The target was a transcobalamin-like C-terminal domain-containing protein from Cystobacter.

Target sequence, possibly a single domain of the protein: MTAWVATQAAARRTPAIAIKHSGSGAMVYVTGIDGVKNQGGGRDKRNWQLWVNGTYADAGVGAKVLQAGDKVLWKFAPPPPSGS

Starting nanobody, numbered sequentially along the chain: QVQLVESGGGLVRTGGSLRLSCAASGSVSSNDPFKWYRQAPGLQREWIATILVNGITIYASSVEGRFTGSRENEETVYLYLNNLEPEDTAVYYCEVDLVRTGESYWGQGTQVTVSS

Predicted structure:
């Protein structure tokens, strides 16, 4: 299952968590969670980030294939420090 | 048709750990997600974690790195609470969502109290 499928499963029950996105399939991009929207590009801008097993995912939510036992975290933060 | 029983709550000092359990009685499949919530006095119920098929778990940012969910089998899930702080004091609830029927079931909750 992809991280997108897992995220939708987490959001669809009571109380529902509103997930905003653009694109479809492998090109899905999360733009907002629970009314908090991505702020856009820039070093100081906070955006929703997918973290898997404590590591920032290097693929989009629709393309990230999860393995059994994976731990997923959504984080609203500036870009991770990586020499940008 | 599904009954959920949470257990494992209690009084613990700051920095302590607890393991909460949620056991289902009734027809639950491996595809039915379990969720953990908490509600502190005077606050809205807060989603903490969702436990999916194959042990895949998803967490709210508020509990980043401190709480871990796991699935023992189709009917039993755990929530490990580590490095507890007084603001984690709440009643912790388990919910299961039946994919086939759209129905949801909740337990009675288990109290977690973290003293300073």
């Amino acid at each position: 299952m992809t991280a997108w499928v897992a995220t939708q499963a987490a959001a669809r029950r009571t109380p529902a968590i509103a997930i905003k996105h653009s694109g479809s399939g492998a090109m899905v991009y999360v733009t907002g969670i629970d009314g908090v929207k991505n702020q856009g590009g820039g070093r100081d801008k906070r955006n929703w980030q997918l973290w898997v097993n404590g590591t920032y995912a290097d693929a989009g939510v629709g393309a990230k294939v999860l393995q059994a036992g994976d731990k997923v975290l959504w984080k609203f933060a500036p870009p991770p420090p990586s020499g940008s | 048709q599904v009954q959920l029983v949470e257990s494992g709550g209690g009084l613990v000092r700051t920095g302590g750990s607890l393991r909460l359990s949620c056991a289902a009685s009734g027809s639950v499949s491996s595809n039915d997600p379990f969720k953990w919530y908490r509600q502190a006095p005077g606050l809205q119920r807060e989603w903490i974690a969702t436990i999916l098929v194959n042990g895949i778990t998803i967490y709210a940012s508020s509990v980043e790195g401190r709480f871990t969910g796991s699935r023992e089998n189709e009917e039993t899930v755990y929530l490990y609470l580590n490095n507890l702080e007084p603001e984690d004091t709440a009643v912790y609830y388990c919910e299961v969502d039946l994919v086939r029927t759209g129905e949801s079931y909740w337990g009675q909750g288990t109290q977690v109290t973290v003293s300073s």

Every structure and binding outcome here was computed, and none was measured.

## Position 57

The starting nanobody served as the first template, the best design so far. In its CDR2 loop, threonine 57, whose backbone hydrogen-bonded to that of the target's Asp70 and Val72, was mutated to glutamine. The change was predicted to hurt binding.

The variant could not be placed reliably on the target. Threonine's branched side chain favors an extended backbone, which may have supported this strand-like pairing.

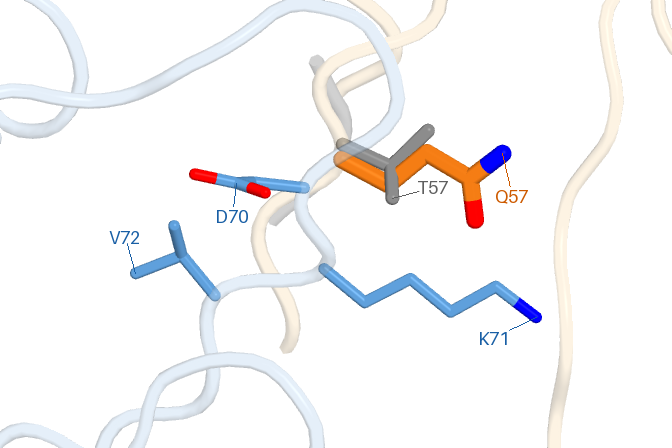
Threonine 57 to glutamine near Asp70, Lys71 and Val72, with the old side chain in gray, the new one in orange and target residues in blue. In every panel, a dashed line is a polar contact in that particular model; the text goes by what most predictions agree on, which may be fewer bonds.

## Positions 31 and 54

This variant combined asparagine 31 to aspartate in CDR1 with asparagine 54 to glycine in CDR2. Asn31 had no lasting target contact, while Asn54 lay against the target's Ala68 and shared a backbone hydrogen bond with Gly69. Predicted affinity turned out about the same, so the template stayed.

Asp31 also stayed clear of the target. Gly54 kept the backbone bond but lost Ala68, and the binder's Tyr37 let go of the target's Thr14. Those contacts appeared dispensable here.

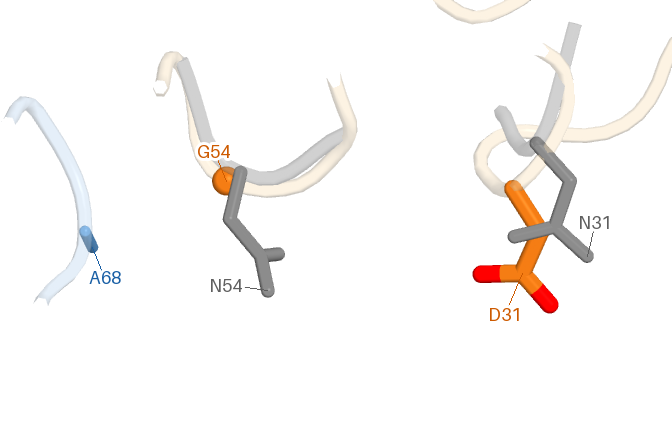
Asparagine 54 to glycine and asparagine 31 to aspartate, with the target's Ala68.

## Positions 58 and 97

Isoleucine 58 went to glutamate in CDR2, and aspartate 97 to phenylalanine in CDR3. Ile58 had nestled among the target's Ala6, Ala10 and Val72, and Asp97 had touched its Arg13. The pair left the nanobody a weaker predicted binder.

No dependable complex emerged. Burying a charge in that nonpolar patch would be costly, though Phe97 could also have been responsible.

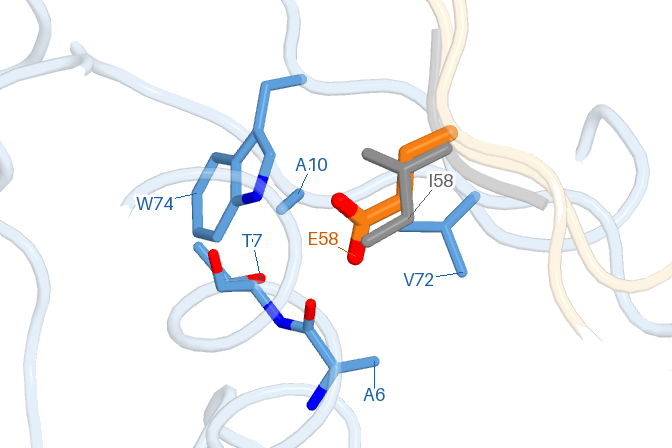
Isoleucine 58 to glutamate, laid onto the earlier pose, near the target's Ala6, Ala10 and Val72.

## Position 104

Serine 104 in CDR3, which only grazed the target's Arg13, was mutated to threonine. Relative to the template, this seemed to leave predicted complex formation unaffected, and it was not kept.

Thr104 made the same glancing contact, so its extra methyl group probably had little to press against.

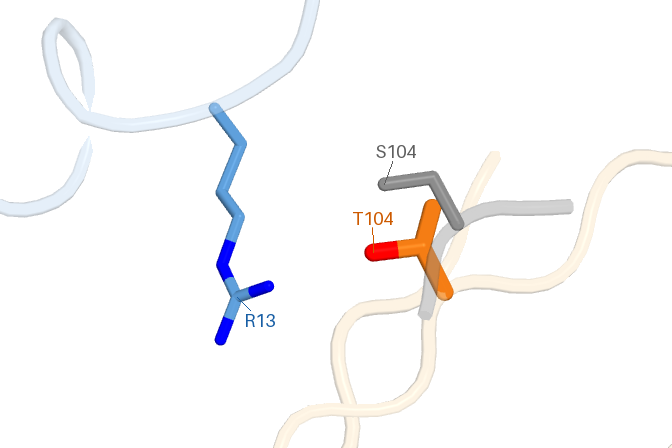
Serine 104 to threonine beside the target's Arg13.

## Positions 59 and 97

Tyrosine 59 in CDR2 became tryptophan, and aspartate 97 became serine. Tyr59 had rested on the target's Lys71 and paired its backbone with Val72, while Asp97 had touched Arg13. With both mutations, the nanobody was predicted to bind far more tightly, and this became the template.

Trp59 kept both interactions, its broader ring perhaps covering more of the lysine's hydrocarbon stem. Ser97 made no lasting contact. Elsewhere, the binder's Trp47 moved from the target's Ile17 to Arg13, Lys35 left Ala10, and Tyr37 left Pro15. The gain could have come from either mutation or both.

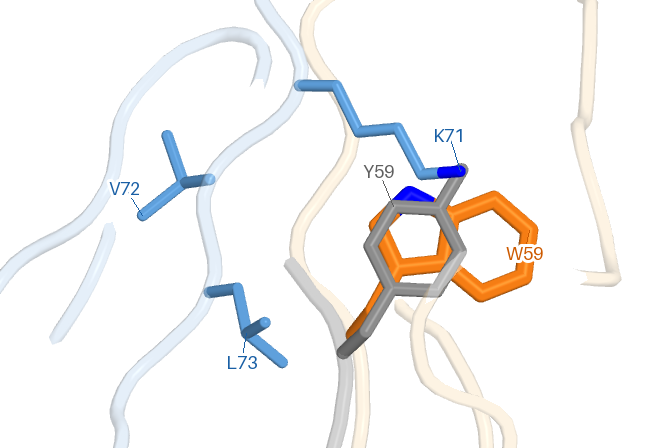
Tyrosine 59 to tryptophan beside the target's Lys71, Val72 and Leu73.

## Positions 50 and 95

Next came threonine 50 to serine in CDR2 and glutamate 95 to glutamine in CDR3. Thr50 had sat against the target's Ala10, and Glu95 had brushed its Thr14. In the predictions, this variant was far worse than the template.

Its position on the target was uncertain. Losing a methyl group beside Ala10 or a charge near Thr14 might have mattered, but their effects could not be separated.

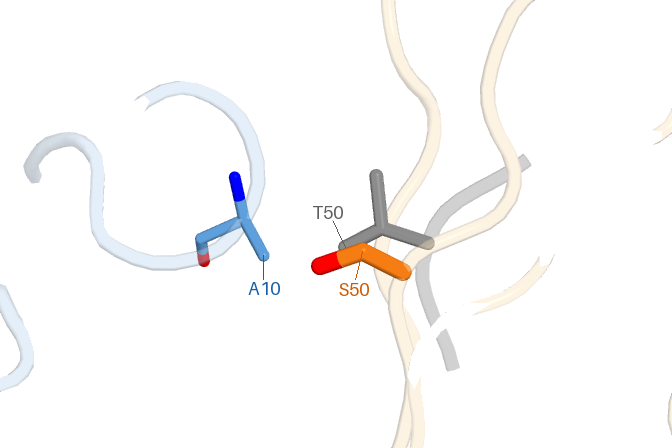
Threonine 50 to serine near the target's Ala10.

## Positions 54 and 59

Asparagine 54 was mutated to glutamate, and tryptophan 59 back to tyrosine. The former had contacted the target's Ala68 and Gly69, the latter Lys71 and Val72. These changes were predicted to hurt binding badly.

Both new residues kept the same partners and backbone bonds, so the contacts did not explain the drop. A smaller ring at 59 and a new charge at 54 were both plausible causes.

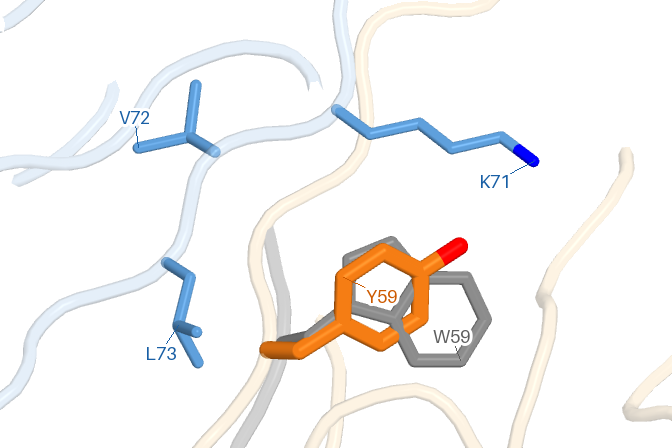
Tryptophan 59 to tyrosine beside the target's Lys71, Val72 and Leu73.

## Position 56

Isoleucine 56 in CDR2, which leaned on the target's Met1 and Leu66, became methionine. Computed affinity came out far lower.

The prediction did not settle on a binding mode. Methionine is also hydrophobic, but it is longer, unbranched and more flexible, suggesting that this site depended on isoleucine's shape as well as its greasiness.

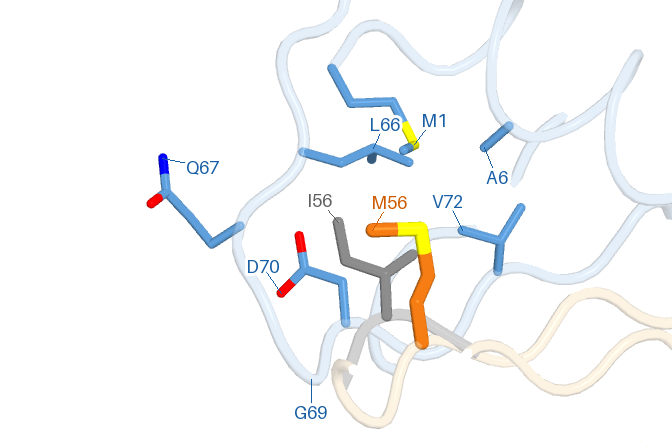
Isoleucine 56 to methionine near the target's Met1, Leu66 and Gln67.

## Positions 54 and 58

This variant carried asparagine 54 to leucine and isoleucine 58 to leucine. Asn54 had met the target's loop at Ala68 and Gly69, and Ile58 had bridged its helix, at Ala6 and Ala10, and its strand, at Val72. The result was a much weaker predicted binder.

The nanobody docked differently, with Leu54 on the target's Ala9 and Ala10, and Leu58 on its Ile33, Trp48 and Trp74. Either mutation may have spoiled the original fit, and the new hydrophobic contacts apparently did not compensate.

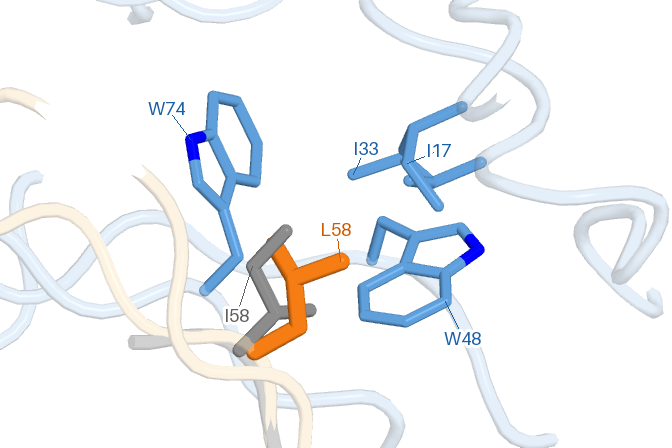
Isoleucine 58 to leucine, with the old binder laid onto the new pose, near the target's Ile33, Trp48 and Trp74.

## Position 35

Lysine 35 in CDR1 was mutated to serine. In the current template, it hydrogen-bonded to the backbone of the target's Arg12 and lay along Arg13. The mutation seemed to disfavor complex formation in the predictions.

Ser35 had no stable contact with the target, probably because it was too short to reach the end of the helix.

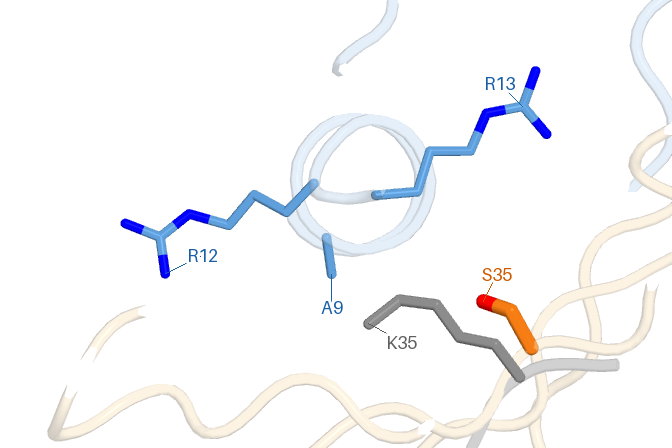
Lysine 35 to serine near the target's Ala9, Arg12 and Arg13.

## Positions 56 and 59

Isoleucine 56 went to threonine and tryptophan 59 to proline. Ile56 had touched the target's Met1 and Leu66, while Trp59 had covered Lys71 and bonded to the Val72 backbone. The variant was expected to bind much more loosely.

No trustworthy arrangement was found. Proline lacks the amide hydrogen used in strand pairing, and threonine offers less nonpolar surface than isoleucine, so both may have contributed.

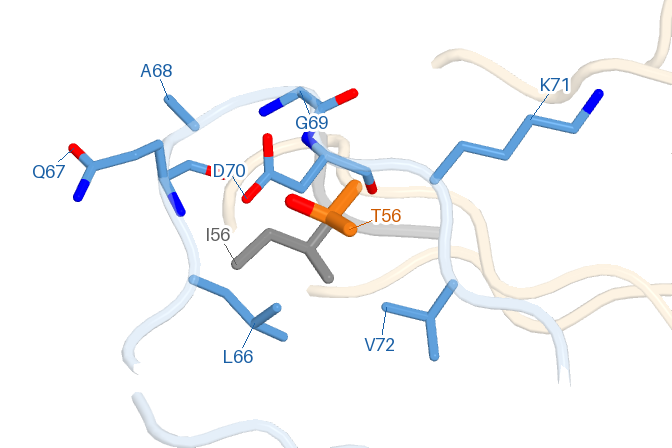
Isoleucine 56 to threonine, laid onto the earlier pose, along the target's Leu66 to Val72.

## Positions 54 and 58 again

Here asparagine 54 became phenylalanine and isoleucine 58 became lysine. The old residues had contacted the target's Ala68 and Gly69, and its Ala6, Ala10 and Val72, respectively. Against the template, predicted binding was far worse.

The complex could not be modelled with confidence. Like glutamate earlier, Lys58 would have brought a charge into a nonpolar patch, although a contribution from Phe54 could not be excluded.

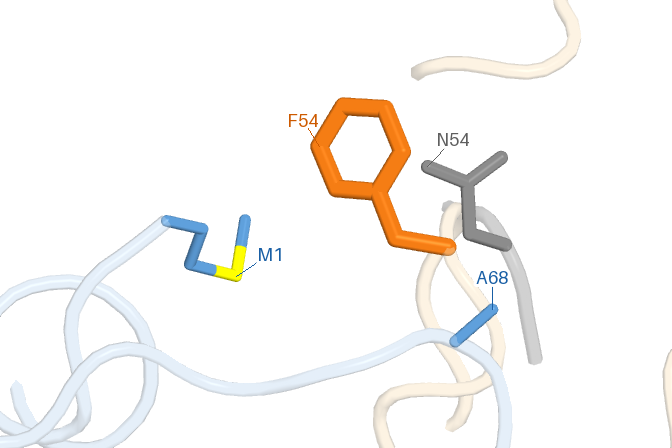
Asparagine 54 to phenylalanine, laid onto the earlier pose, near the target's Met1 and Ala68.

## Position 57 again

Threonine 57, still paired through its backbone with the target's Asp70 and Val72, was mutated to arginine. The change was predicted to do serious harm to binding.

As with glutamine, no reliable docking resulted, despite the prospect of a salt bridge to Asp70. Both long side chains probably supported the local backbone shape less well than threonine.

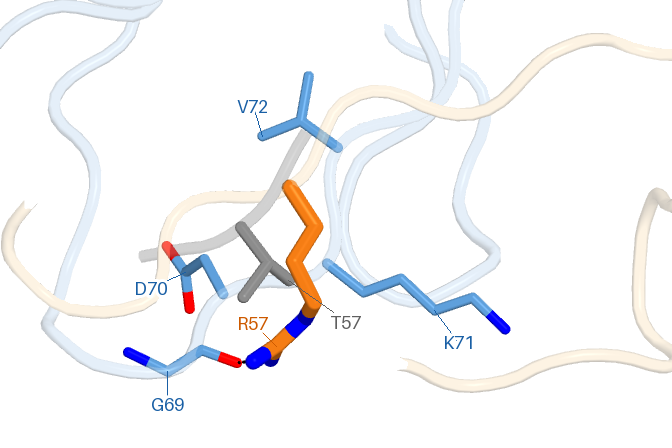
Threonine 57 to arginine beside the target's Gly69, Asp70, Lys71 and Val72.

## Positions 50 and 57

Threonine 50 to glutamine was combined with threonine 57 to glycine. Thr50 had touched the target's Ala10, and Thr57 had paired with Asp70 and Val72. Modelled affinity turned out far lower.

The placement was again unresolved. Glutamine may have crowded the helix, while flexible glycine may have loosened the strand pairing.

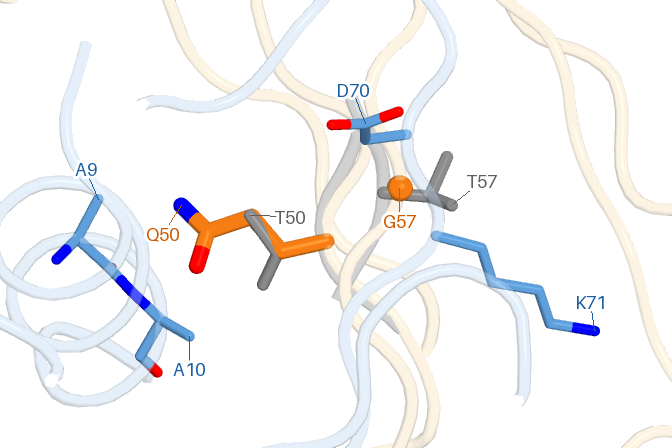
Threonine 57 to glycine and threonine 50 to glutamine, laid onto the earlier pose, near the target's Ala9, Ala10, Asp70 and Lys71.

## Positions 35 and 54

Lysine 35 became threonine and asparagine 54 became serine. Lys35 had reached the target's Arg12 and Arg13, and Asn54 its Ala68 and Gly69. Together, the mutations made a far weaker predicted binder.

There was no convincing bound structure. Since serine at 35 had been unfavorable and glycine at 54 tolerated, the short Thr35 was the likelier cause, though it was not tested alone.

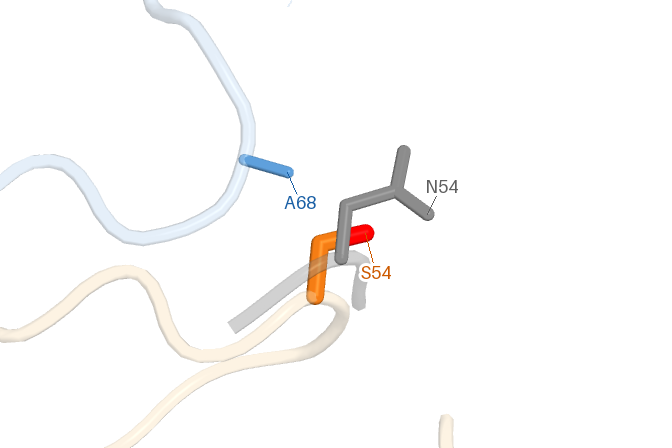
Asparagine 54 to serine near the target's Ala68.

## Positions 35 and 54 again

This variant took lysine 35 to tryptophan and asparagine 54 to tryptophan, at the same contacts with the target's Arg12 and Arg13, and Ala68 and Gly69. The pair seemed to favor predicted complex formation, and both were carried into the new template.

Trp35 gave up lysine's hydrogen bond but spread across the target's Ala9, Ala10, Arg12 and Arg13. Trp54 kept the Ala68 contact and the backbone bond to Gly69. Wider coverage of the helix and the removal of a positive charge near the arginines may have helped, but so may Trp54.

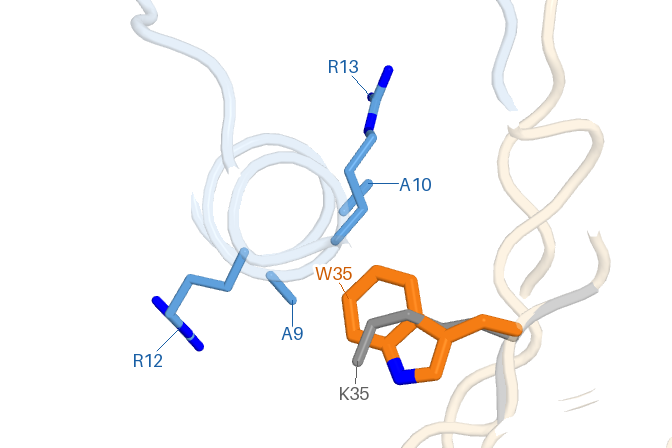
Lysine 35 to tryptophan against the target's Ala9, Ala10, Arg12 and Arg13.

## Position 35 again

Tryptophan 35, lying across the target's Ala9, Ala10, Arg12 and Arg13, was mutated to tyrosine. The nanobody was predicted to bind more tightly, and this variant became the template.

Tyr35 stayed against Ala10, Arg12 and Arg13 and added a hydrogen bond to the backbone of Ala9. It appeared to combine an aromatic face like tryptophan's with a polar anchor like lysine's.

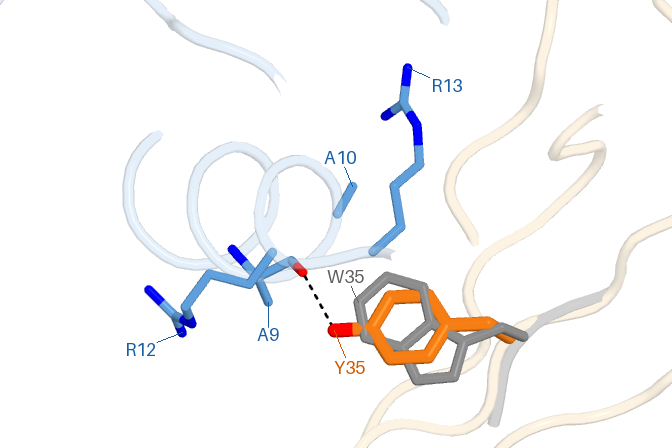
Tryptophan 35 to tyrosine against the target's Ala9, Ala10, Arg12 and Arg13.

## Positions 52 and 56

In CDR2, leucine 52 went to valine and isoleucine 56 to threonine. Leu52 had contacted the target's Met1, Ala6 and Ala9, and Ile56 its Met1, Leu66 and Gln67. The computed outcome was far worse than for the template.

Val52 kept only Met1, and Thr56 merely skimmed Leu66, Gln67, Gly69, Asp70 and Val72. The binder's Val53 picked up Met1, but this apparently could not replace the lost hydrophobic packing.

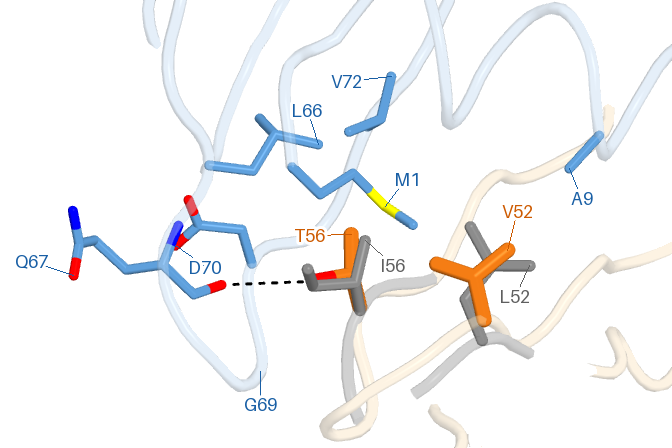
Isoleucine 56 to threonine and leucine 52 to valine near the target's Met1, Ala9, Leu66 and Gln67.

## What the predictions favored

The best design carried Tyr35, Trp54, Trp59 and Ser97. It had a confidently modelled interface and was predicted to bind far better than the starting nanobody.

Final sequence: QVQLVESGGGLVRTGGSLRLSCAASGSVSSNDPFYWYRQAPGLQREWIATILVWGITIWASSVEGRFTGSRENEETVYLYLNNLEPEDTAVYYCEVSLVRTGESYWGQGTQVTVSS

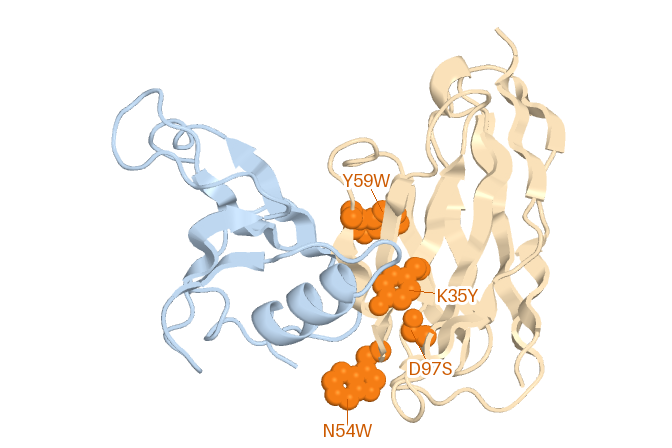
The whole final complex, with the target in pale blue, the binder in pale orange and side chains that differ from the start as orange spheres.

CDR2 carried much of the interface, with the backbone at 54, 57 and 59 bonding to the target's Gly69, Asp70 and Val72. The predictions favored compact, branched threonine at 57 and tryptophan at 59 over the target's Lys71. Position 54 accepted both glycine and tryptophan. Trp54, Trp59 and Ser97 each arrived with another mutation, so their individual value remained uncertain.

The target's helix and nearby nonpolar residues appeared to want the close fit of the binder's Thr50, Leu52, Ile56 and Ile58. At 35, the predictions favored a long reach, ideally an aromatic ring with a hydrogen-bonding tip. Around this core, the binder's Tyr37, Glu95 and Trp106 met the target's Thr14, Trp47 met Arg13, and Glu64 formed a salt bridge with Lys75.

The predictions argued against short side chains at 35, long ones at 57 and methionine at 56. On the weaker evidence of paired mutations, they also disfavored charge at 58, glycine at 57, proline at 59, and smaller side chains at 50, 52 and 56.